# Design review: a minibinder against a Pelagicoccus GNAT acetyltransferase

The starting design is a 74-residue minibinder that sets two helices, a strand and a loop against a GNAT family N-acetyltransferase from Pelagicoccus.

Target sequence: MTFRQFSTRDEAYSMAIQLRDAHLRAPLGLKLNELDTAGEDQQLHFGLFDGQRILACVSFKQLDDKRMKLRQMVVDPSLQRSGLGRTLIANAEETLMKRGCLEITLSARASARAFYEKLGYRAIGESFVEVGIEHLKMDKSL

Starting binder: GEFYSESSFEEKQEVYYEILREIKRLQAAGVEEEIFDVRSGGRLLARIPYDPEFDSQDLALYMLSVLEEWRRQQ

Computed backbone of the complex, before any changes:
């Protein structure tokens, strides 16, 4: 199992897109669209691989000189509860620290809150609740 | 503020991209913060807590939750 950073020009990116589509976009019927992927060539992309198979992926968008936004976090659904998400995020955070990142922020559905809290992220502000839907912003100082 | 979608919620892709285009318009105009309602056929679909850092991933996550709630009500 190998941790890798990759660019939008690598075959790994196509594999990450397929994993993201299956988990994050398929329920909405979304396809690759320039509005969804615009600017990803300027973002940092990381994955965990077993040979040629991508197991998990995450991306980070620069918000300013100190802050990154965590985006597109997916673990292969067949590999849940295996610690892959923790491993991926820990390695990505180390890479970001070496690049001078001081803080990571993200938006999460309530169902993911416990996962990020175990990784040292904390909820910031009030959760937004409308018609039974709960979302929250979270951050972590590196 | 309000955004009116002529698409039904069953056409989730159209609603998603209509909202995303509006978010990008607000960002280009330098809007700092706004809560806006998304409506279709008079029905409130979503209340979006926009800020300049709100992006397509935030919208996708929010829309997944709205879809799950809609399915639960069927």
């Amino acid at each position: 199992m190998t941790f890798r950073q990759f660019s939008t020009r690598d075959e790994a990116y196509s594999m990450a897109i397929q994993l993201r589509d299956a988990h994050l976009r398929a329920p909405l019927g979304l396809k690759l669209n320039e509005l969804d992927t615009a600017g990803e060539d300027q973002q940092l992309h990381f994955g965990l691989f077993d040979g040629q198979r991508i197991l998990a992926c995450v991306s980070f968008k620069q918000l300013d000189d100190k802050r990154m936004k965590l985006r597109q976090m997916v673990v292969d659904p067949s590999l849940q509860r295996s610690g892959l998400g923790r491993t991926l995020i820990a390695n990505a955070e180390e890479t970001l620290m070496k690049r001078g990142c001081l803080e990571i922020t993200l938006s999460a559905r309530a169902s993911a809150r416990a996962f990020y809290e175990k990784l040292g992220y904390r909820a910031i502000g009030e959760s937004f609740v409308e018609v039974g839907i709960e979302h929250l912003k979270m951050d972590k100082s590196l | 503020g309000e955004f009116y979608s002529e698409s039904s919620f069953e056409e989730k892709q159209e609603v998603y991209y209509e909202i995303l285009r509006e978010i990008k318009r607000l960002q280009a105009a330098g809007v700092e913060e706004e809560i806006f309602d998304v409506r279709s056929g008079g029905r409130l679909l979503a209340r979006i807590p926009y800020d300049p850092e709100f992006d397509s991933q935030d919208l996708a996550l929010y829309m997944l939750s709205v879809l799950e709630e809609w399915r639960r009500q069927q």

All structures and effects described here are model predictions, untested by experiment.

Binder helix 1 lies along target residues L30 to D36, and strand 3 rests on target F128 and E130. An acidic binder loop meets target R67, K69, R71 and K137. Helix 2 has target L24, P27 and L28 on one side and R109, I133 and H135 on the other. Each design is made from, and compared with, the best so far, called the incumbent.

## Helix 2 and the target's strands

S65D replaces a helix 2 serine that touches and hydrogen-bonds to target H135. With this replacement, binding is expected to stay level with the incumbent, which is retained. The aspartate keeps H135, forms a salt bridge with target R109 and bonds to the I133 backbone. Binder V66 loses its contact with I133, which may offset those gains.

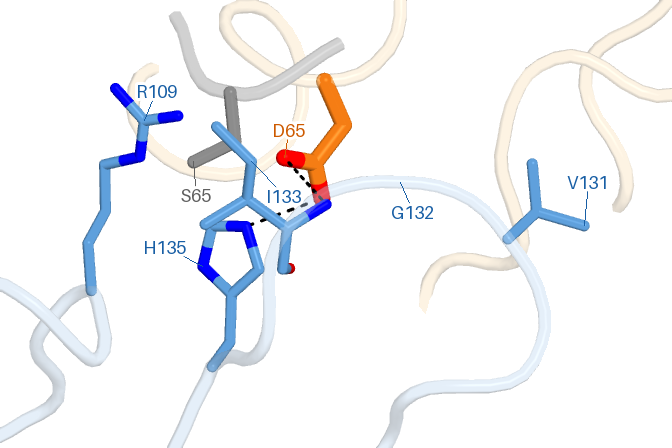
S65D near target R109, I133 and H135, with the old side chain gray, the new one orange and target residues blue. In every panel, a dashed line is a polar contact in that particular model; the description keeps to bonds found in a majority of the models.

D58N removes the charge from a binder aspartate that pairs with target K69 and hydrogen-bonds to S107. The binder bearing it is predicted to engage the target less tightly than the incumbent does. No reliable pose emerges, but asparagine is so close in size that the lost charge is a likely cause.

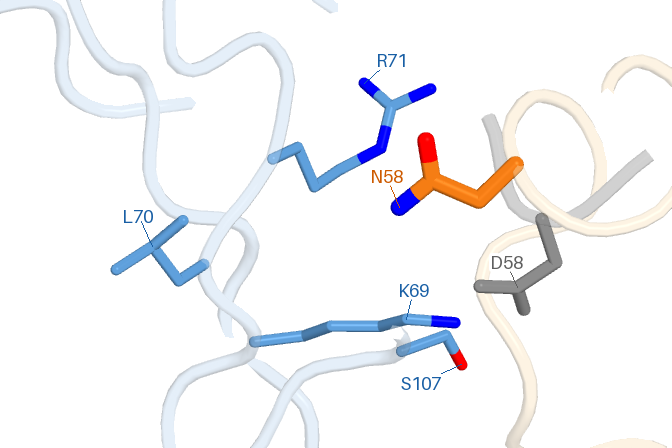
D58N laid onto the earlier design's pose, near target K69, R71 and S107.

L20F, D58L and S65Q alter the binder's contacts with target L35, with K69 and S107, and with H135, respectively. Their computed effect on binding is detrimental. The new arrangement is uncertain; losing the acid at position 58 again fits, though the other replacements may contribute.

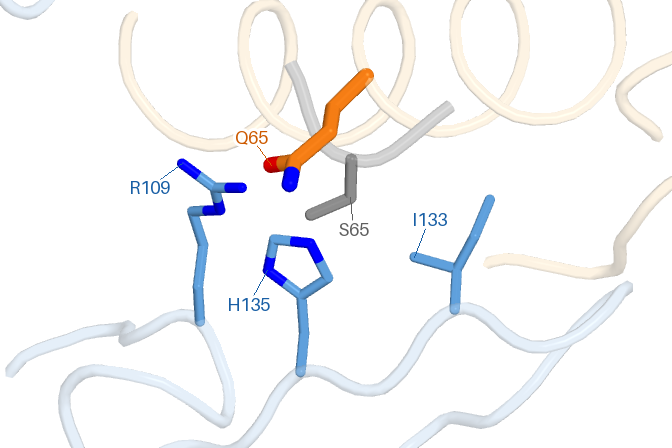
S65Q laid onto the earlier design's pose, near target R109, I133 and H135.

K24H, R39Y and L61M come together. Binder K24 grazes target L35, binder R39 on strand 2 has no lasting partner, and binder L61 rests against target R109 with a backbone hydrogen bond to H135. If these replacements were made, predicted binding would improve, and this design becomes the incumbent. M61 lies against target S107 and R109, while H24 and Y39 add no contact. Binder Q13 and A60 gain target G29 and L24, though hydrogen bonds to target R71 and Q72 disappear. Flexible methionine may fit the strand surface better, but its contribution is not isolated.

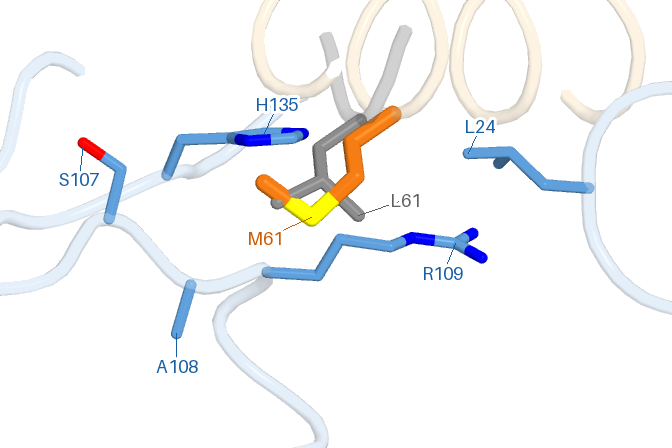
L61M among target L24, S107, R109 and H135.

## Helix 1 and the far end of helix 2

Q13Y, L20F and E69D change binder residues that touch target G29 and L30, L35, and I133, respectively. Against this target, the prediction is strongly unfavorable. The complex cannot be modelled with confidence. Two new rings may crowd helix 1, but the shorter acid could also matter.

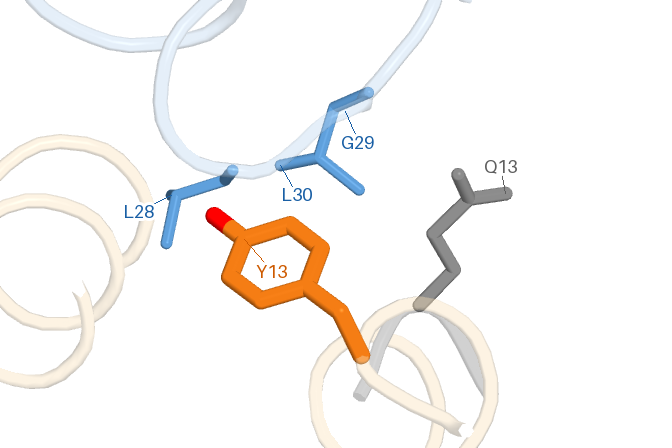
Q13Y laid onto the earlier design's pose, beside target L28, G29 and L30.

L64Q puts an amide where a binder leucine sits against target L24, L28 and R109. If it is made, the binder is expected to bind worse. Q64 keeps only L28, and binder A60 and M63 lose target L24 and L28. A polar group probably suits this greasy patch poorly.

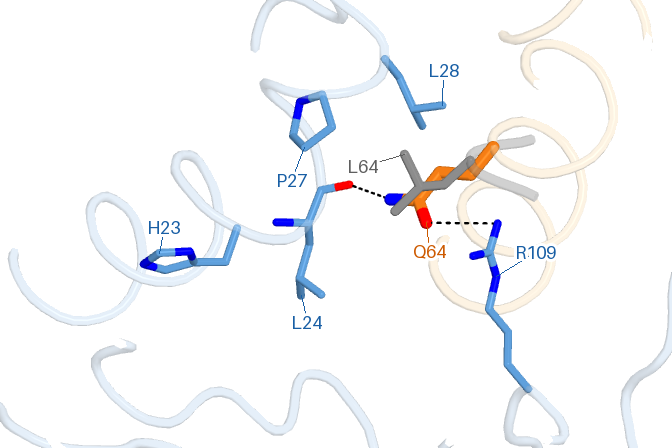
L64Q facing target L24, P27, L28 and R109.

Q57S, L64A and E69L change helix 2 where it meets target Q72, the same leucine patch, and I133. Once all three are included, binding is expected to match the incumbent's, and none is carried forward. S57 hydrogen-bonds to target R71, A64 touches only target L28, and L69 covers target V131 and I133. Gains at the helix ends may balance thinner packing at position 64.

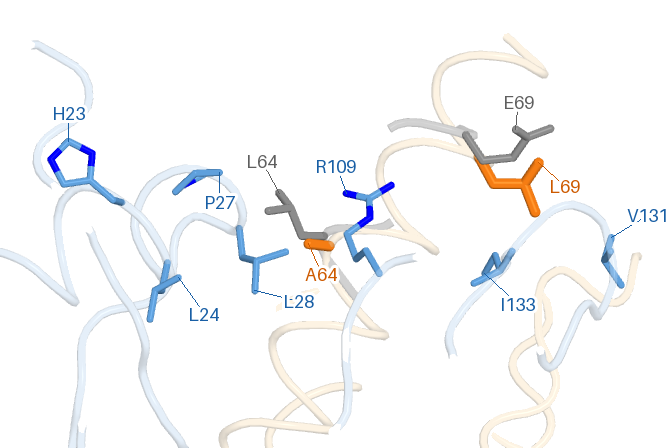
L64A and E69L with target L24, L28, V131 and I133.

F9W, L20N and H24Y all fall in helix 1, where F9 has no stable contact, L20 rests on target L35 and H24 just brushes it. The binder bearing them is predicted to hold the target far less tightly. With no dependable pose, both the polar residue facing L35 and the larger rings remain possible causes.

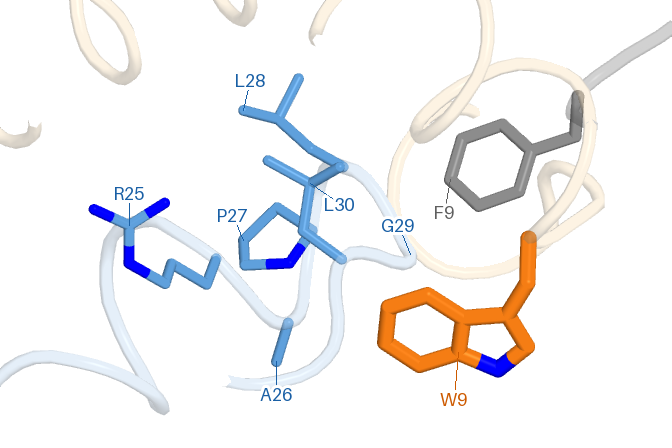
F9W laid onto the earlier design's pose, near target P27, L28, G29 and L30.

F9L, L20V and E53D shorten two of those helix 1 residues and a loop glutamate that touches target L63, pairs with R67 and makes a backbone hydrogen bond to K69. The predicted effect is detrimental. Contacts are unresolved, though the shorter side chains may struggle to reach target L35 and R67.

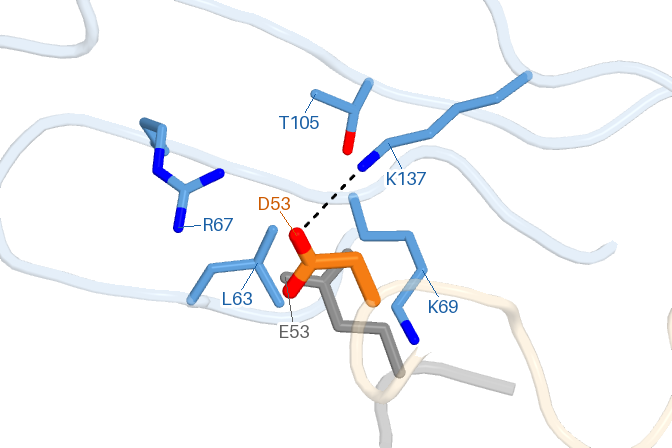
E53D near target L63, R67, K69 and K137.

Y17Q removes a helix 1 tyrosine that lies against target L30 and N33 and hydrogen-bonds to D36 and the K31 backbone. If it were made, modelled binding would be compromised. The pose is uncertain, but glutamine probably cannot supply both the ring's broad surface and the hydroxyl's reach.

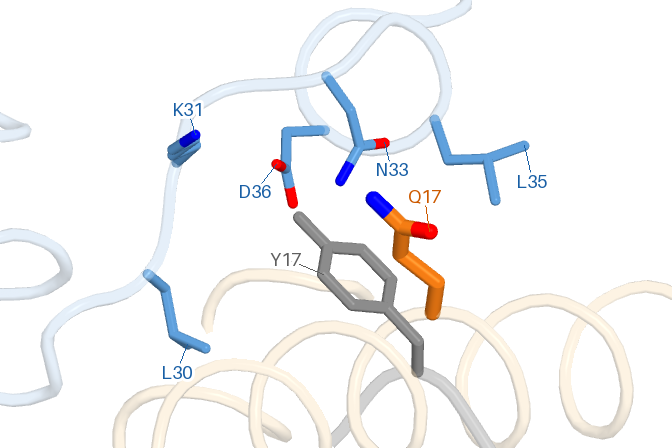
Y17Q beside target L30, K31, N33 and D36.

## Along the contact face of helix 2

D58V, M61A and L64A replace the binder's partner for target K69 and trim side chains that cover target S107, R109, L24 and L28. The computed verdict is strongly unfavorable. No trustworthy pose results. Since L64A has appeared in a neutral design, suspicion leans toward the other two replacements or the cumulative loss.

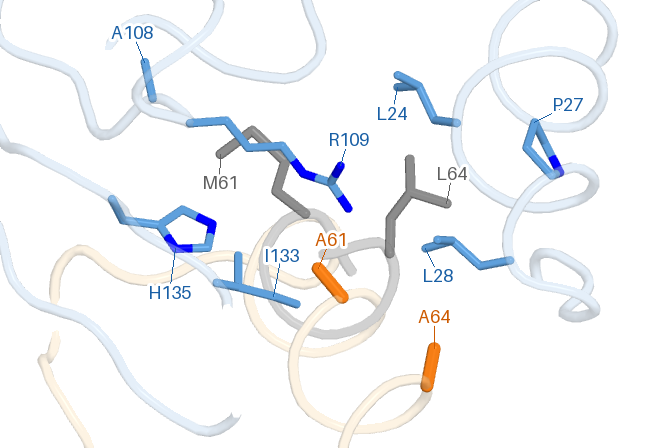
M61A and L64A near target L24, L28, R109 and H135.

E68Y exchanges a binder glutamate that forms a salt bridge with target R109. If it is made, the binder is predicted to bind worse. The tyrosine only skims target P27 and R109, and binder S65 loses a hydrogen bond to R109. The ring apparently offers little in return for the charge pair.

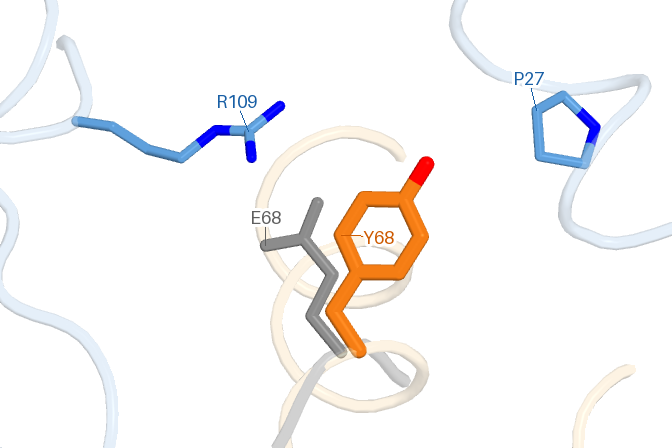
E68Y beside target P27 and R109.

Y62L replaces the binder ring that leans on target H135. With leucine there, binding is expected to decrease relative to the incumbent. The variant's placement is unclear, but a flat aromatic side chain plausibly covers the histidine better than a short, branched one.

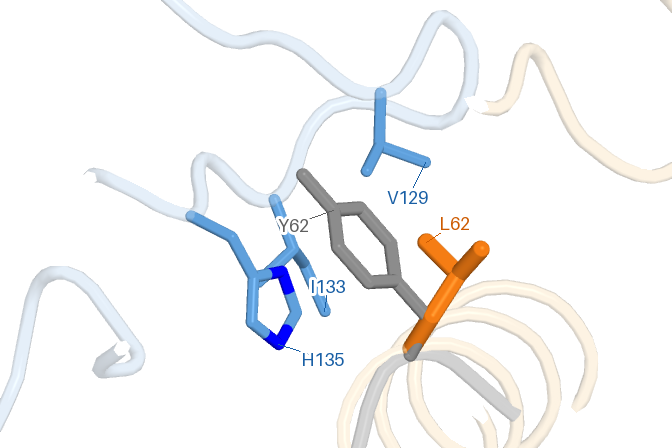
Y62L near target V129, I133 and H135.

R47L, D58E and L64V alter strand 3's contact with target F128 and E130, the salt bridge to target K69, and packing on the leucine patch. This binder is predicted to engage the target far less tightly. It has no reliable pose to explain the drop. Keeping a negative charge at position 58 is evidently not enough to protect this combination.

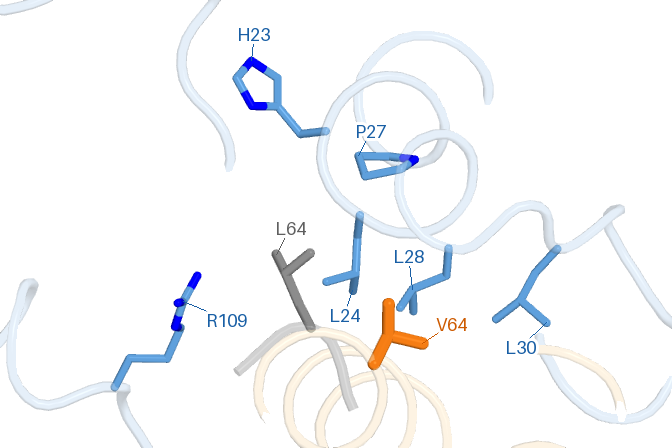
L64V laid onto the earlier design's pose, near target L24, P27, L28 and R109.

## The ends of helix 2 and the neighboring surfaces

Q57D changes a glutamine near the start of helix 2 that rests against target Q72. Its predicted effect is favorable, and the design becomes the incumbent. D57 keeps Q72 and forms salt bridges with target R25 and R71. Binder S56 also gains a backbone hydrogen bond to R25, and binder H24 bonds to the backbone of target L35. An acid between two arginines likely explains the gain.

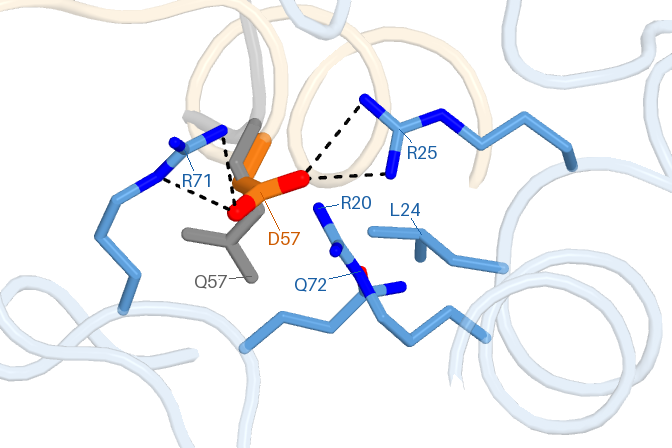
Q57D among target R20, R25, R71 and Q72.

E6F and K12F replace residues on strand 1 and helix 1 that lack steady target partners, while S65D revisits the serine touching target I133 and H135. If all three were made, computed binding would improve, so this design takes over as incumbent. F12 settles against target L28, as does binder Y16, and F6 makes no lasting contact. D65 adds a salt bridge to target R109, and binder D55 gains one to target K61, while some packing elsewhere is lost. S65D alone was neutral in the starting design, so F12 is a plausible contributor, but the credit cannot be separated.

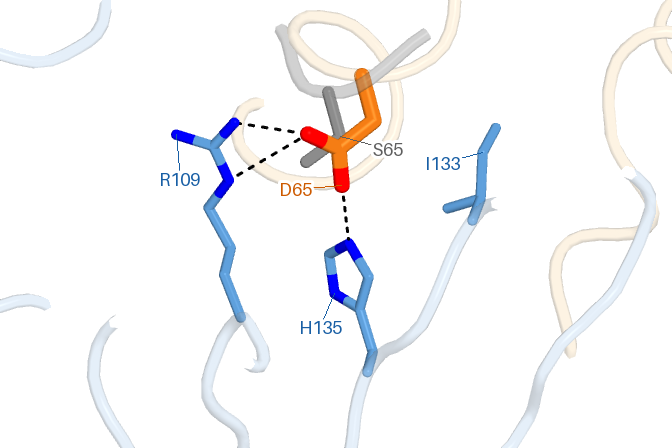
S65D with target R109, I133 and H135.

E69Q neutralizes a binder glutamate that scarcely reaches target V131. The prediction for this target is essentially no effect, and the incumbent stays. Q69 bonds to the V131 backbone and touches target I133, while binder R47 pairs with target E130. These added contacts bring no clear benefit, perhaps because they lie at the rim.

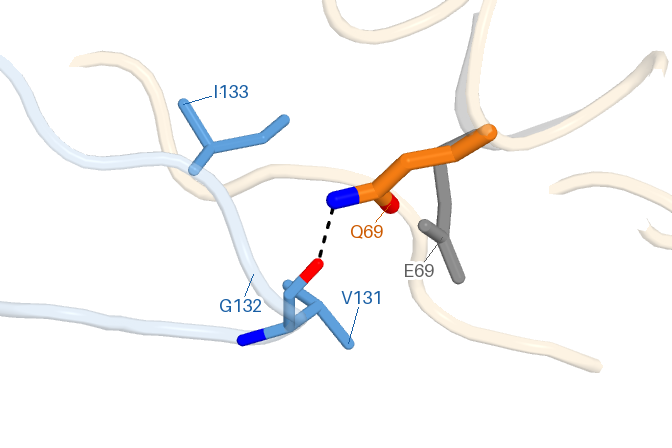
E69Q beside target V131, G132 and I133.

H24F, L45I and L64Q replace a histidine bonded to the backbone of target L35, a strand 3 leucine grazing target E130, V131 and I133, and the leucine on target L28. If they are made, the binder is expected to bind worse. F24 trades the hydrogen bond for packing against target L35 and A38, I45 remains marginal, and Q64 touches target L28 and R109. Binder Q13 and Y16 lose their hold on L28. The earlier result for L64Q alone makes it a likely contributor.

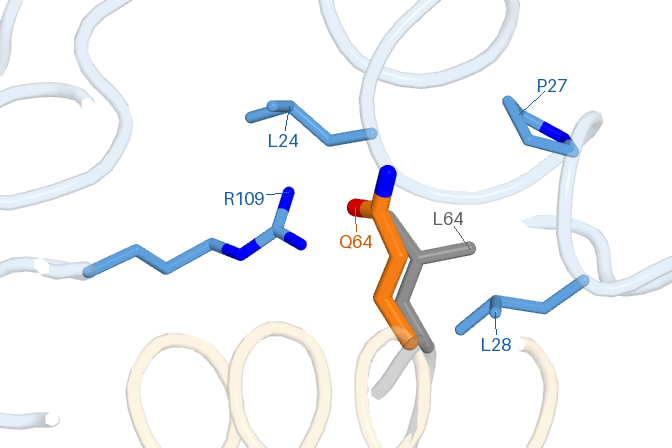
L64Q near target L24, P27, L28 and R109.

L20V, E53K and E68A change the binder leucine on target L35 and D36 and the glutamates paired with target R67 and R109. Once they are combined, binding is expected to fall below the incumbent's. V20 retains only L35, and A68 has no stable contact. K53 keeps the backbone hydrogen bonds but brings positive charge close to target R67 and K137. Lost salt bridges and repulsion are likely causes, though neither is isolated.

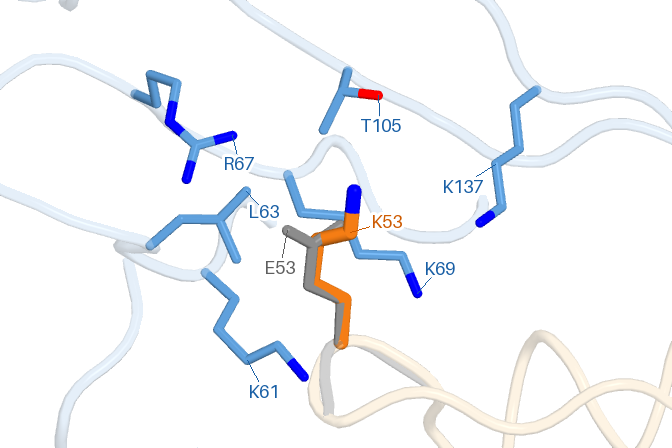
E53K among target K61, L63, R67, K69 and K137.

## The whole interface

The best design carries E6F, K12F, K24H, R39Y, Q57D, L61M and S65D. It has a confidently modelled interface and is predicted to bind far better than the starting design.

Final binder: GEFYSFSSFEEFQEVYYEILREIHRLQAAGVEEEIFDVYSGGRLLARIPYDPEFDSDDLAMYMLDVLEEWRRQQ

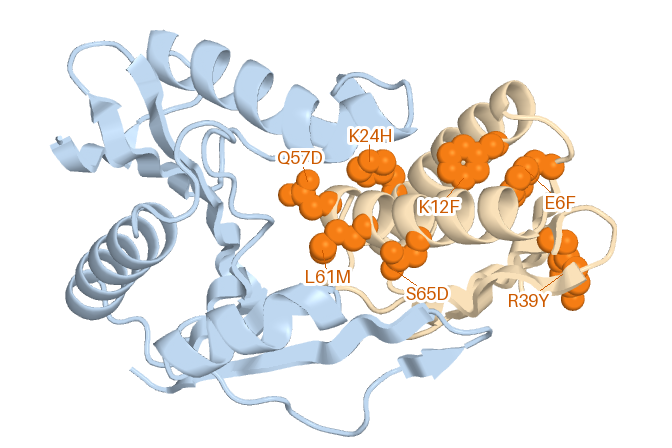
The final complex, with the target pale blue, the binder pale orange and side chains that differ from the start as orange spheres.

The predictions favor an acidic binder surface facing the target's lysines and arginines. Single replacements give the clearest support for binder D57 between target R25 and R71, binder D58 at target K69, and binder E68 at target R109. Binder D51, E53, D55 and D65 extend that network, although their individual benefit is not established.

Around those charges, the models favor aromatic and nonpolar packing: binder Y17 on target L30, binder Y62 on target H135, and binder L64 on target L28. Methionine at binder position 61, phenylalanine at 12 and leucine at 20 also appear suitable, on evidence from combined replacements only. Binder position 69 tolerates glutamine and, in one combination, leucine, while F6 and Y39 have no demonstrated role at the interface.

The predictions argue against removing the acids at binder positions 58 and 68, giving up the rings at 17 and 62, or putting a polar amide at 64. Less directly, they disfavor a positive charge at 53 and replacement of L20. Extra contacts alone do not ensure better predicted binding, as the neutral single replacements at 65 and 69 show.